Mutations at an antibody interface with a bacterial DUF4258 domain

The surface covered here belongs to a DUF4258 domain-containing protein from Bacteria. It has three parts: a helix face mixing greasy and polar side chains with an acid, an arginine-rich strand edge beside a second helix, and loops carrying small polar residues and a proline. The binder is an antibody Fv, with its heavy chain written HC and its light chain LC. All structures and all effects on binding described here are computed by a structure prediction model; none has been measured at the bench.

Target sequence: MDYRLTRHAIEGLGERSIPLQLVEMVLADPEQQFEEDGLMVYQSRFEGTQGKTYLLRVFVNTAVSPARVVTVYRTSKLNKYWR

Starting binder, HC then LC: VH: QVQLQESGPGLVKPSETLSLTCTVSGGSISSNYEYWGWIRQPPGKGLEWIGSILGAKSTTYNPSLKSRVTISVDTSKNQFSLKMNSMTAADTAVYYCARDLRYFYDLSGRPIREVEDYWGQGTLVTVSS VL: QSALTQPPSVSGAPGQRVAISCTGSSADDDDVFTVHWYQQLPRTAPKLLIYGNDNRPSGVPDRFSGSQSGTSASLVITGLQPEDEADYFCQSYDISVRDVVFGTGTKVTVL

Structure prediction before any mutation:
């Protein structure tokens, strides 16, 4: 998928200490993808520090070309967001 | 120690397709968090990034070259390759494969303390009739 | 793609200080300007010298240092040595478009 990151997404990577390569890997080969509130969500699990499992969630506006990554965050609440 | 070696023809005719292969030893190209790239340098001139691949899955290209460039991977041979269509004399250059250092954070989002880059020796590709 | 601007050449005598500027074109954006620096000796591949503006890999002498302010970065060589005669390139990465851009290159001559 051809895509760019918005300023909000880039600032979020820094604020949340999310490596860009994780975002690129999720968008290249997501474990799950689905629509949520008009955005596509691409998400995958990854192992963080000390072996903890996190979910990286990537929100994309696919209604434009190239697509726009709007928001990225990680969460330990897998049961809430894993489908 | 990671080592990279370019292979392919040194002479290409105008309008033909360049095909180069980079063989990686001492590390895995599918090891998820490193960029592997192609960079070229016309004789006596500067460096130009062509494109990169992340984790054998995600490719990015220089926008000025994107329409005629493809980077691919053979994970079983630990190789990545460059194809560049419609070669012209302006494409005469030394072509390098490299571990592309664009991001230096680990999977936990912390700066990597020990950063090393790796480059092949380069291969001259001449476009001549 | 726009190359980063560097002076074509700088020179100094052994022991002197030289500085190389690297200037991006996008002063209007609030994007973080982060550069890496490469040294290229004659007929060899480039070698990483400085990463992330001011970090020095193991094995790089401490006479090499980097800094950044605004849309400009600088590589400084103190105590210039004959073996420092080489071409020097800065490189940036645009996170938004995921694009890698090299500087125009600077030839350092040791007099």
């Amino acid at each position: 998928m051809d895509y760019r990151l918005t300023r909000h997404a880039i600032e979020g990577l820094g604020e949340r200490s999310i490596p860009l390569q994780l975002v690129e890997m999720v968008l290249a080969d997501p474990e799950q993808q689905f629509e949520e509130d008009g955005l596509m969500v691409y998400q995958s699990r990854f192992e963080g520090t000390q072996g903890k499992t996190y979910l990286l969630r990537v929100f994309v506006n696919t209604a434009v070309s190239p697509a726009r990554v709007v928001t990225v965050y990680r969460t330990s609440k897998l049961n809430k967001y894993w489908r | 120690q990671v080592q990279l070696q370019e292979s392919g023809p040194g002479l290409v005719k105008p309008s033909e397709t360049l095909s180069l292969t980079c063989t990686v030893s001492g590390g895995s190209i599918s090891s998820n968090y490193e960029y592997w790239g192609w960079i070229r340098q016309p004789p006596g001139k500067g460096l130009e990034w062509i494109g990169s691949i992340l984790g054998a899955k995600s490719t990015t290209y220089n926008p000025s070259l994107k329409s005629r460039v493809t980077i691919s991977v053979d994970t079983s041979k630990n190789q990545f390759s460059l194809k560049m269509n419609s070669m012209t004399a302006a494409d005469t250059a030394v072509y390098y494969c490299a571990r592309d250092l664009r991001y230096f954070y680990d999977l936990s989002g912390r700066p990597i303390r020990e950063v090393e880059d790796y480059w092949g020796q380069g291969t001259l590709v001449t476009v001549s009739s | 793609q726009s190359a980063l601007t560097q002076p074509p050449s700088v020179s100094g005598a052994p022991g002197q200080r030289v500085a190389i500027s690297c200037t991006g074109s996008s002063a209007d954006d609030d994007d973080v300007f982060t550069v890496h620096w490469y040294q290229q000796l004659p007929r060899t591949a480039p070698k990483l010298l400085i990463y992330g503006n001011d970090n020095r890999p193991s094995g790089v002498p401490d006479r090499f240092s980097g800094s950044q302010s605004g849309t400009s970065a600088s590589l400084v060589i103190t105590g210039l040595q004959p073996e420092d005669e080489a071409d020097y390139f800065c490189q940036s990465y645009d996170i938004s478009v995921r694009d890698v851009v090299f500087g125009t290159g600077t030839k350092v001559t040791v007099l």

Numbering runs sequentially along each chain. In the starting model, HC covers the target helix from L20 to M25: HC Y33 lies on target Q21 and L22, HC Y35 hydrogen-bonds to target E24, and HC K57 forms a salt bridge with target D29. LC takes the strand edge, where LC S96 pairs with target L5 and LC R98 holds target Y3. This design is the first reference. A mutant replaces it only if its predicted binding is better, and each new mutant is built on the current reference.

Our model suggests that HC G55N, F104V and S108D together enhance recognition of the target, so all three carry forward. S108 only grazes target S17 and T49, whereas D108 settles against G48 and T49 and hydrogen-bonds to T49 through both its backbone and its side chain. N55 gains a firmer contact with target M25, and V104, like F104, has no steady contact. The negative charge of aspartate probably strengthens its polar contacts with this loop, though the three mutations are not separated.

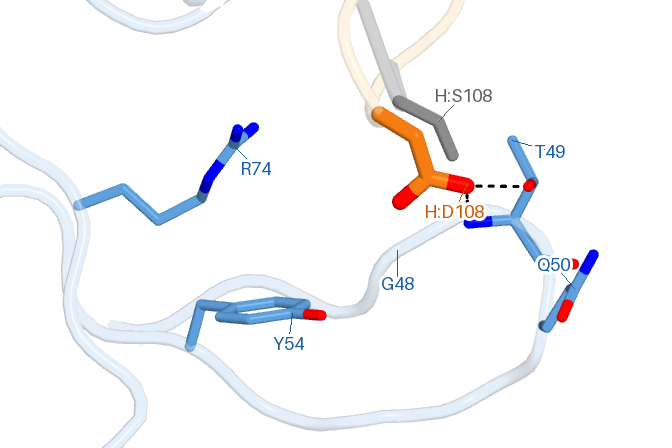
Close-up of HC S108D, with the old side chain in gray, the new one in orange and target residues G48, T49, Q50, Y54 and R74 in blue. Dashes in these pictures mark polar contacts in a single prediction; the discussion ignores those that don't recur across predictions.

Given HC Y33N, N55M and G109L with LC S96N, the variant is expected to fall far short of the reference, which stays. In the reference, Y33 covers target Q21, L22 and M25, N55 touches M25, G109 skims S17 and P19, and S96 bonds to the backbone of L5. The model no longer places the mutant reliably, so its new contacts cannot be read. One likely contributor is N33, which is smaller and more polar than tyrosine and suits L22 and M25 less well.

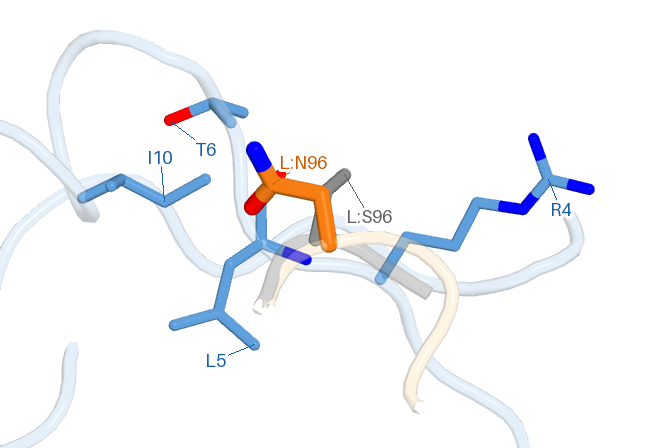
Close-up of LC S96N, with the variant laid onto the earlier design's pose, near target R4, L5, T6 and I10.

The computed binding call for HC L107F with LC S96I is a large loss, and the reference is kept. L107 sits against target L22, while S96 joins target L5 through a backbone pairing and a side-chain hydrogen bond. No trustworthy placement comes back for the mutant. Isoleucine cannot make the side-chain hydrogen bond that serine makes, which may contribute, but the bulkier F107 changes at the same time and the two effects cannot be told apart.

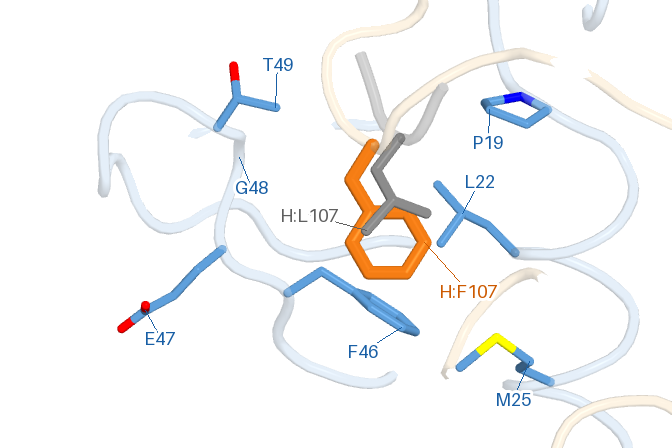
Close-up of HC L107F with target P19, L22, M25, F46, E47, G48 and T49.

Our model suggests that HC D106P and L107G together severely hinder recognition of the target. Neither is carried forward. D106 lies against target T49 and L107 against target L22 in the reference, but the mutant's position is too uncertain to show what replaces those contacts. Glycine has no side chain to cover L22, a plausible part of the loss. Proline also alters the loop next door, so the blame stays shared.

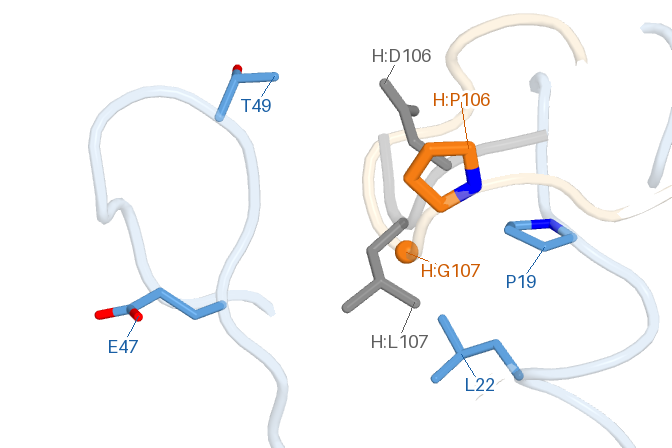
Close-up of HC L107G and D106P with target P19, L22, E47 and T49.

Given HC D106R and G109P with LC V97L and R98H, the variant is expected to fall well below the reference, which remains in place. The reference has D106 on target T49, G109 brushing S17 and P19, V97 on R4, and R98 hydrogen-bonded to Y3 while also touching E24. The predicted complex loses its definition, so none of these contacts can be followed into the mutant. Histidine is shorter than arginine and offers fewer hydrogen bonds, which may weaken the hold on Y3, but four mutations arrive together.

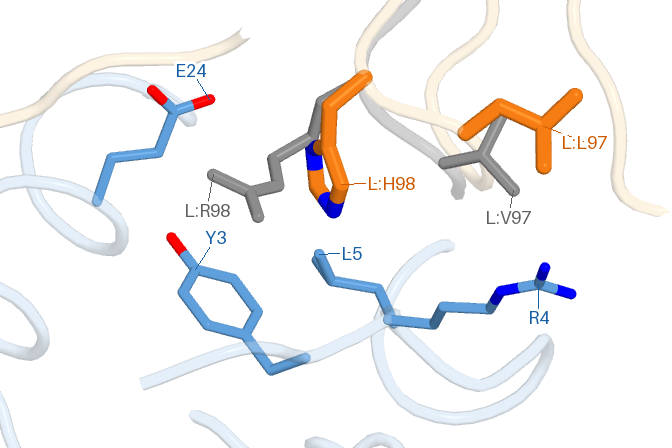
Close-up of LC R98H and V97L, with the variant laid onto the earlier design's pose, near target Y3, R4, L5 and E24.

The computed binding call for HC D106Q, G109P and R110N with LC D31G is a loss, so the reference stands. This time the contacts are readable. Q106 leaves target T49 and only brushes S17, while P109 and N110 lose the light touches that G109 and R110 had. LC position 31 has no steady contact before or after. Elsewhere, HC K57 drops its close contact with D29, HC Y105 its backbone hydrogen bond to Q21, and HC D108 its contact with G48. Proline's rigidity may disturb the HC loop, though this group does not isolate it.

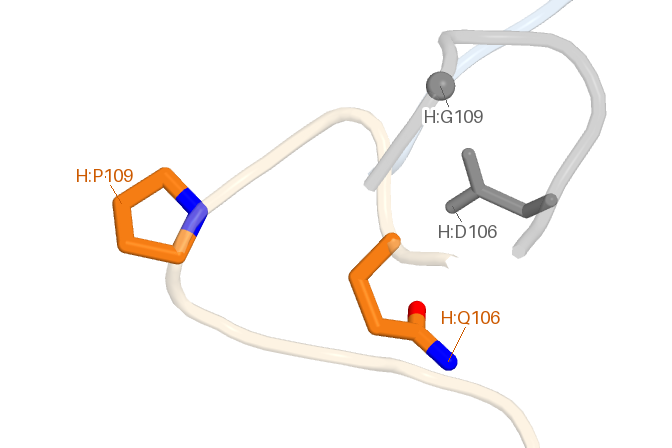
Close-up of HC D106Q and G109P, with the old binder laid onto the new pose; no target residue is close enough to be drawn.

Our model suggests that HC D108N with LC S96Q hinders recognition of the target, and neither mutation is kept. N108 still rests on target T49 but loses both hydrogen bonds to it and the contact with G48. Q96 touches R4 and L5 and keeps its side-chain bond to the L5 backbone, yet the backbone pairing disappears. HC Y35, L54 and K57 also lose some helix contacts. Asparagine lacks aspartate's charge, which may explain the weaker hold on the T49 loop; the share due to Q96 is unknown.

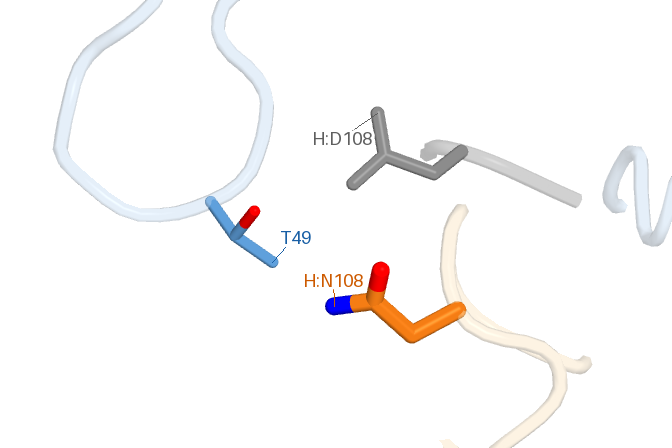
Close-up of HC D108N, with the old binder laid onto the new pose, near target T49.

Given HC Y33L with LC D31H, the variant is expected to equal the reference, which therefore stays unchanged. L33 keeps target Q21 and M25 but gives up L22, and H31 just reaches R7. HC Y103 shifts from L20 to Q21, while HC K57 loses its close contact with D29 and HC Y105 its backbone bond to Q21. Leucine is still hydrophobic, which probably preserves the contact with M25 without an aromatic ring.

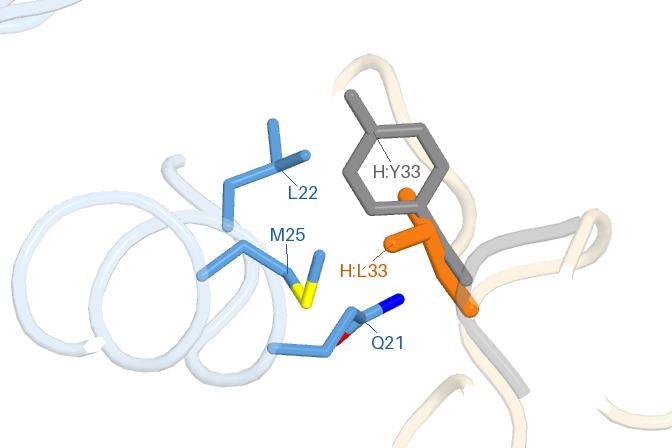
Close-up of HC Y33L with target Q21, L22 and M25.

The computed binding call for HC Y105I with LC Y93M is a gain, and both mutations enter the reference. Y105 offers target Q21 a backbone hydrogen bond; I105 instead lies on S17 and P19. M93 keeps tyrosine's contact with L20 but loses the hydrogen bond to E24. HC Y103 also picks up Q21. Isoleucine's greasy side chain is a reasonable match for P19, which may outweigh the lost polar contacts, although the pair is not separated.

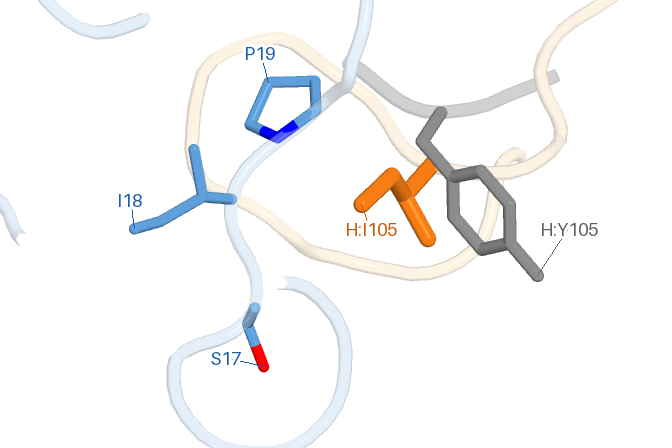
Close-up of HC Y105I with target S17, I18 and P19.

Our model suggests that LC D94N enhances recognition of the target, and N94 joins the reference. As the only change, it can be credited with the predicted gain. Yet neither D94 nor N94 makes steady contact with the target. Elsewhere, HC Y33 gains target F46 and HC Y103 loses Q21. These small shifts do not clearly explain the result, and the cause stays open.

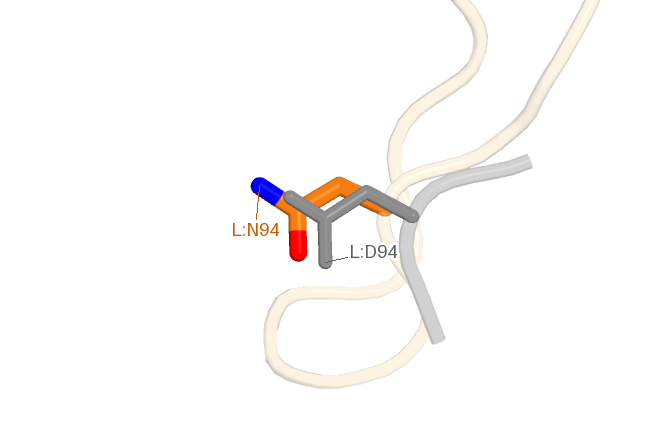
Close-up of LC D94N; no target residue is close enough to be drawn.

Given HC G109L and E114N, the variant is expected to surpass the reference, so both are carried forward. Neither new side chain holds the target steadily. The visible gains are on LC, where D28 meets target R4, D30 forms a salt bridge with R68, and D31 forms one with R4. In exchange, HC I105 loses P19, and HC D108 loses G48 and a backbone bond to R74. The new pairs of opposite charge plausibly help, but the contacts do not show how two HC mutations produce them.

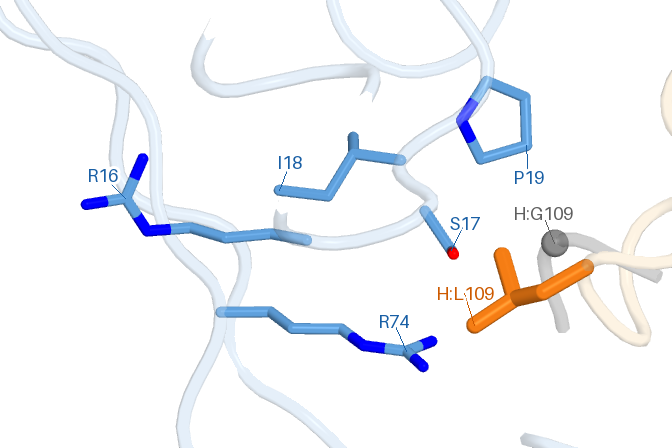
Close-up of HC G109L with target R16, S17, I18, P19 and R74.

The computed binding call for HC N32R and S58I is no change, and the reference is retained. R32 skims target L22, M25 and F46, where N32 has no steady contact. S58 just touches E24 and A28, while I58 sits firmly on M25 and A28. HC Y33 and Y103 gain backbone hydrogen bonds to Q21, but Y33 and K57 both lose M25. Isoleucine's hydrophobic bulk suits M25 and A28, and the losses nearby may cancel that benefit.

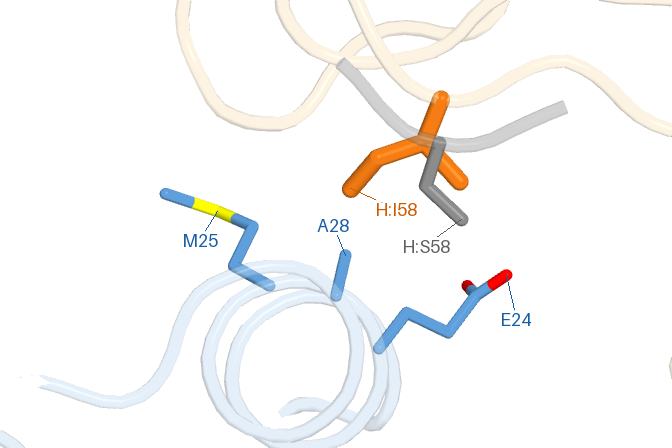
Close-up of HC S58I with target E24, M25 and A28.

Our model suggests that HC L109V with LC R98A severely hinders recognition of the target, and the reference is unchanged. L109 has no steady contact, whereas R98 hydrogen-bonds to both the backbone and the side chain of target Y3 and lies against E24. The mutant cannot be positioned with any confidence. Alanine can supply neither the hydrogen bonds nor the reach of arginine, a likely contributor, though V109 changes alongside it.

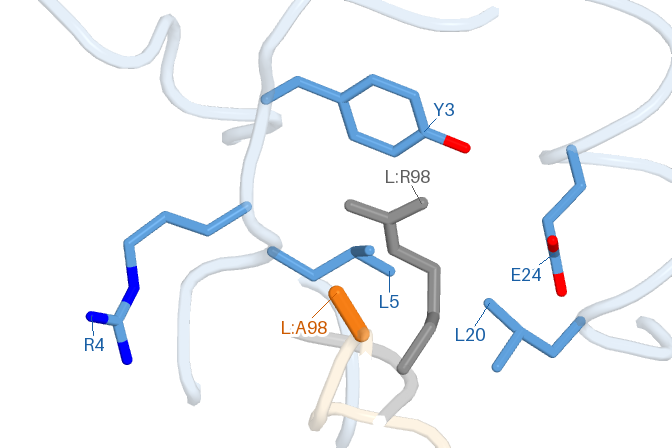
Close-up of LC R98A, with the variant laid onto the earlier design's pose, near target Y3, R4, L5, L20 and E24.

Given HC N32R, K57R, S58I and L109G, the variant is expected to surpass the reference, and all four mutations are adopted. R32 now rests on target M25, and I58 covers M25 and A28. R57 keeps the salt bridge to D29 but gives up M25. G109 lightly touches S17 and R74, while HC I105 regains P19, D106 regains T49 and D108 regains G48. LC R98 loses its bond to the Y3 side chain. N32R and S58I alone leave the prediction level, so the gain depends on K57R, L109G or the combination. Glycine's small size may let the loop settle back onto the target.

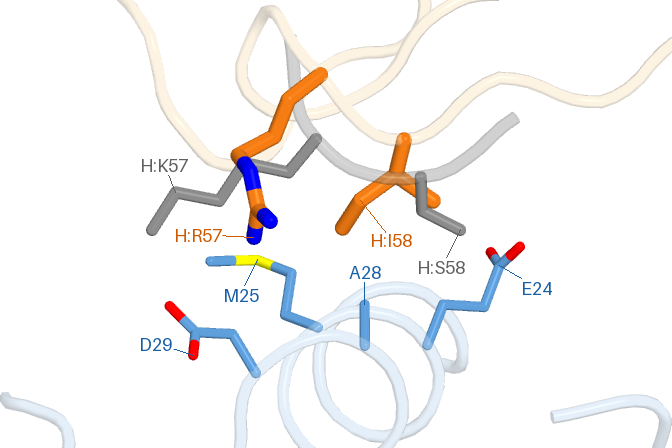
Close-up of HC S58I and K57R with target E24, M25, A28 and D29.

The computed binding call for HC D106T with LC D28V and R98K is a large loss, so the reference holds. Before the change, D106 lies on target T49, D28 forms a salt bridge with R4, and R98 bonds to the backbone of Y3 while covering Y3, L5 and L20. The mutant's pose is too unsure to read. Valine cannot pair with R4 by charge, which may contribute. Lysine keeps the positive charge at 98 but has less hydrogen-bonding capacity than arginine, and the three effects remain mixed.

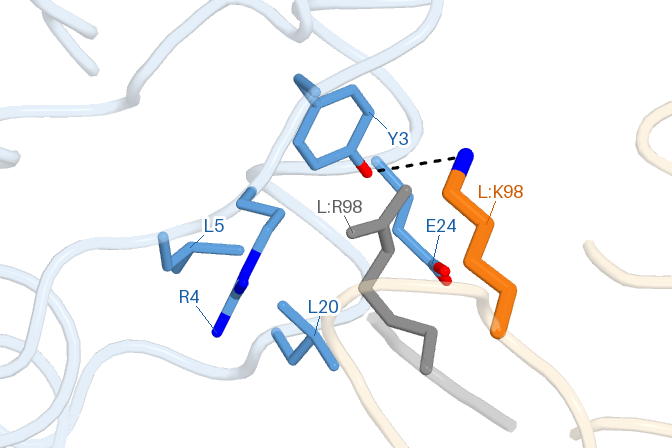
Close-up of LC R98K with target Y3, R4, L5, L20 and E24.

The overall best is therefore the mutant that adds HC N32R, K57R, S58I and L109G, and its predicted improvement over the starting design is large. It also carries HC G55N, F104V, Y105I, S108D and E114N with LC Y93M and D94N; HC position 109 is glycine again.

Best binder, HC then LC: VH: QVQLQESGPGLVKPSETLSLTCTVSGGSISSRYEYWGWIRQPPGKGLEWIGSILNARITTYNPSLKSRVTISVDTSKNQFSLKMNSMTAADTAVYYCARDLRYVIDLDGRPIRNVEDYWGQGTLVTVSS VL: QSALTQPPSVSGAPGQRVAISCTGSSADDDDVFTVHWYQQLPRTAPKLLIYGNDNRPSGVPDRFSGSQSGTSASLVITGLQPEDEADYFCQSMNISVRDVVFGTGTKVTVL

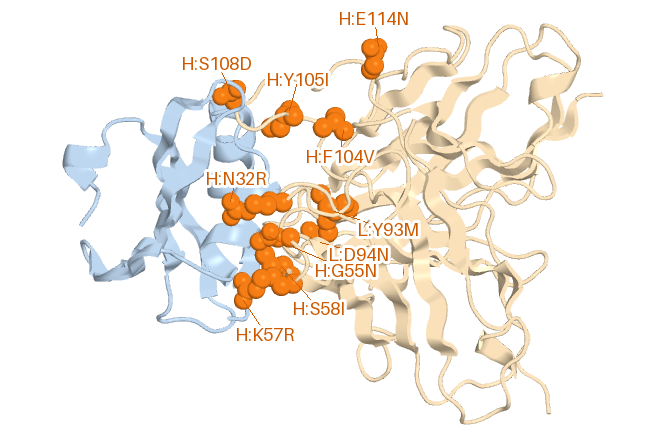
The whole final complex, with the target in pale blue, the binder in pale orange and the side chains that differ from the start as orange spheres.

For this target, the predictions favor a hydrophobic HC patch over the helix. Position 33 wants hydrophobic bulk, since leucine does as well as tyrosine in a paired change while asparagine appears in a failed group. L54 and I58 cover M25, Y35 bonds to E24, and a positive charge at 57 answers D29. L107 fits against L22, and both a larger and a smaller replacement sit in losing mutants.

At the loops, the predictions favor I105 on S17, I18 and P19, and aspartate at 106 and 108 near T49. Every tested replacement of either aspartate falls in a losing group. Position 109 is best kept clear of proline; glycine and leucine each appear in gains, so its preference depends on context.

On LC, aspartates at 28, 30 and 31 suit the arginines R4 and R68, S96 suits the strand at L5, and R98 suits Y3. Larger residues at 96, and histidine, alanine or lysine at 98, occur only in losing mutants, always with other mutations. These positions are therefore better left alone than proven essential. The clearest single lesson is D94N, which helps in the prediction without touching the target, a reminder that contacts do not explain everything.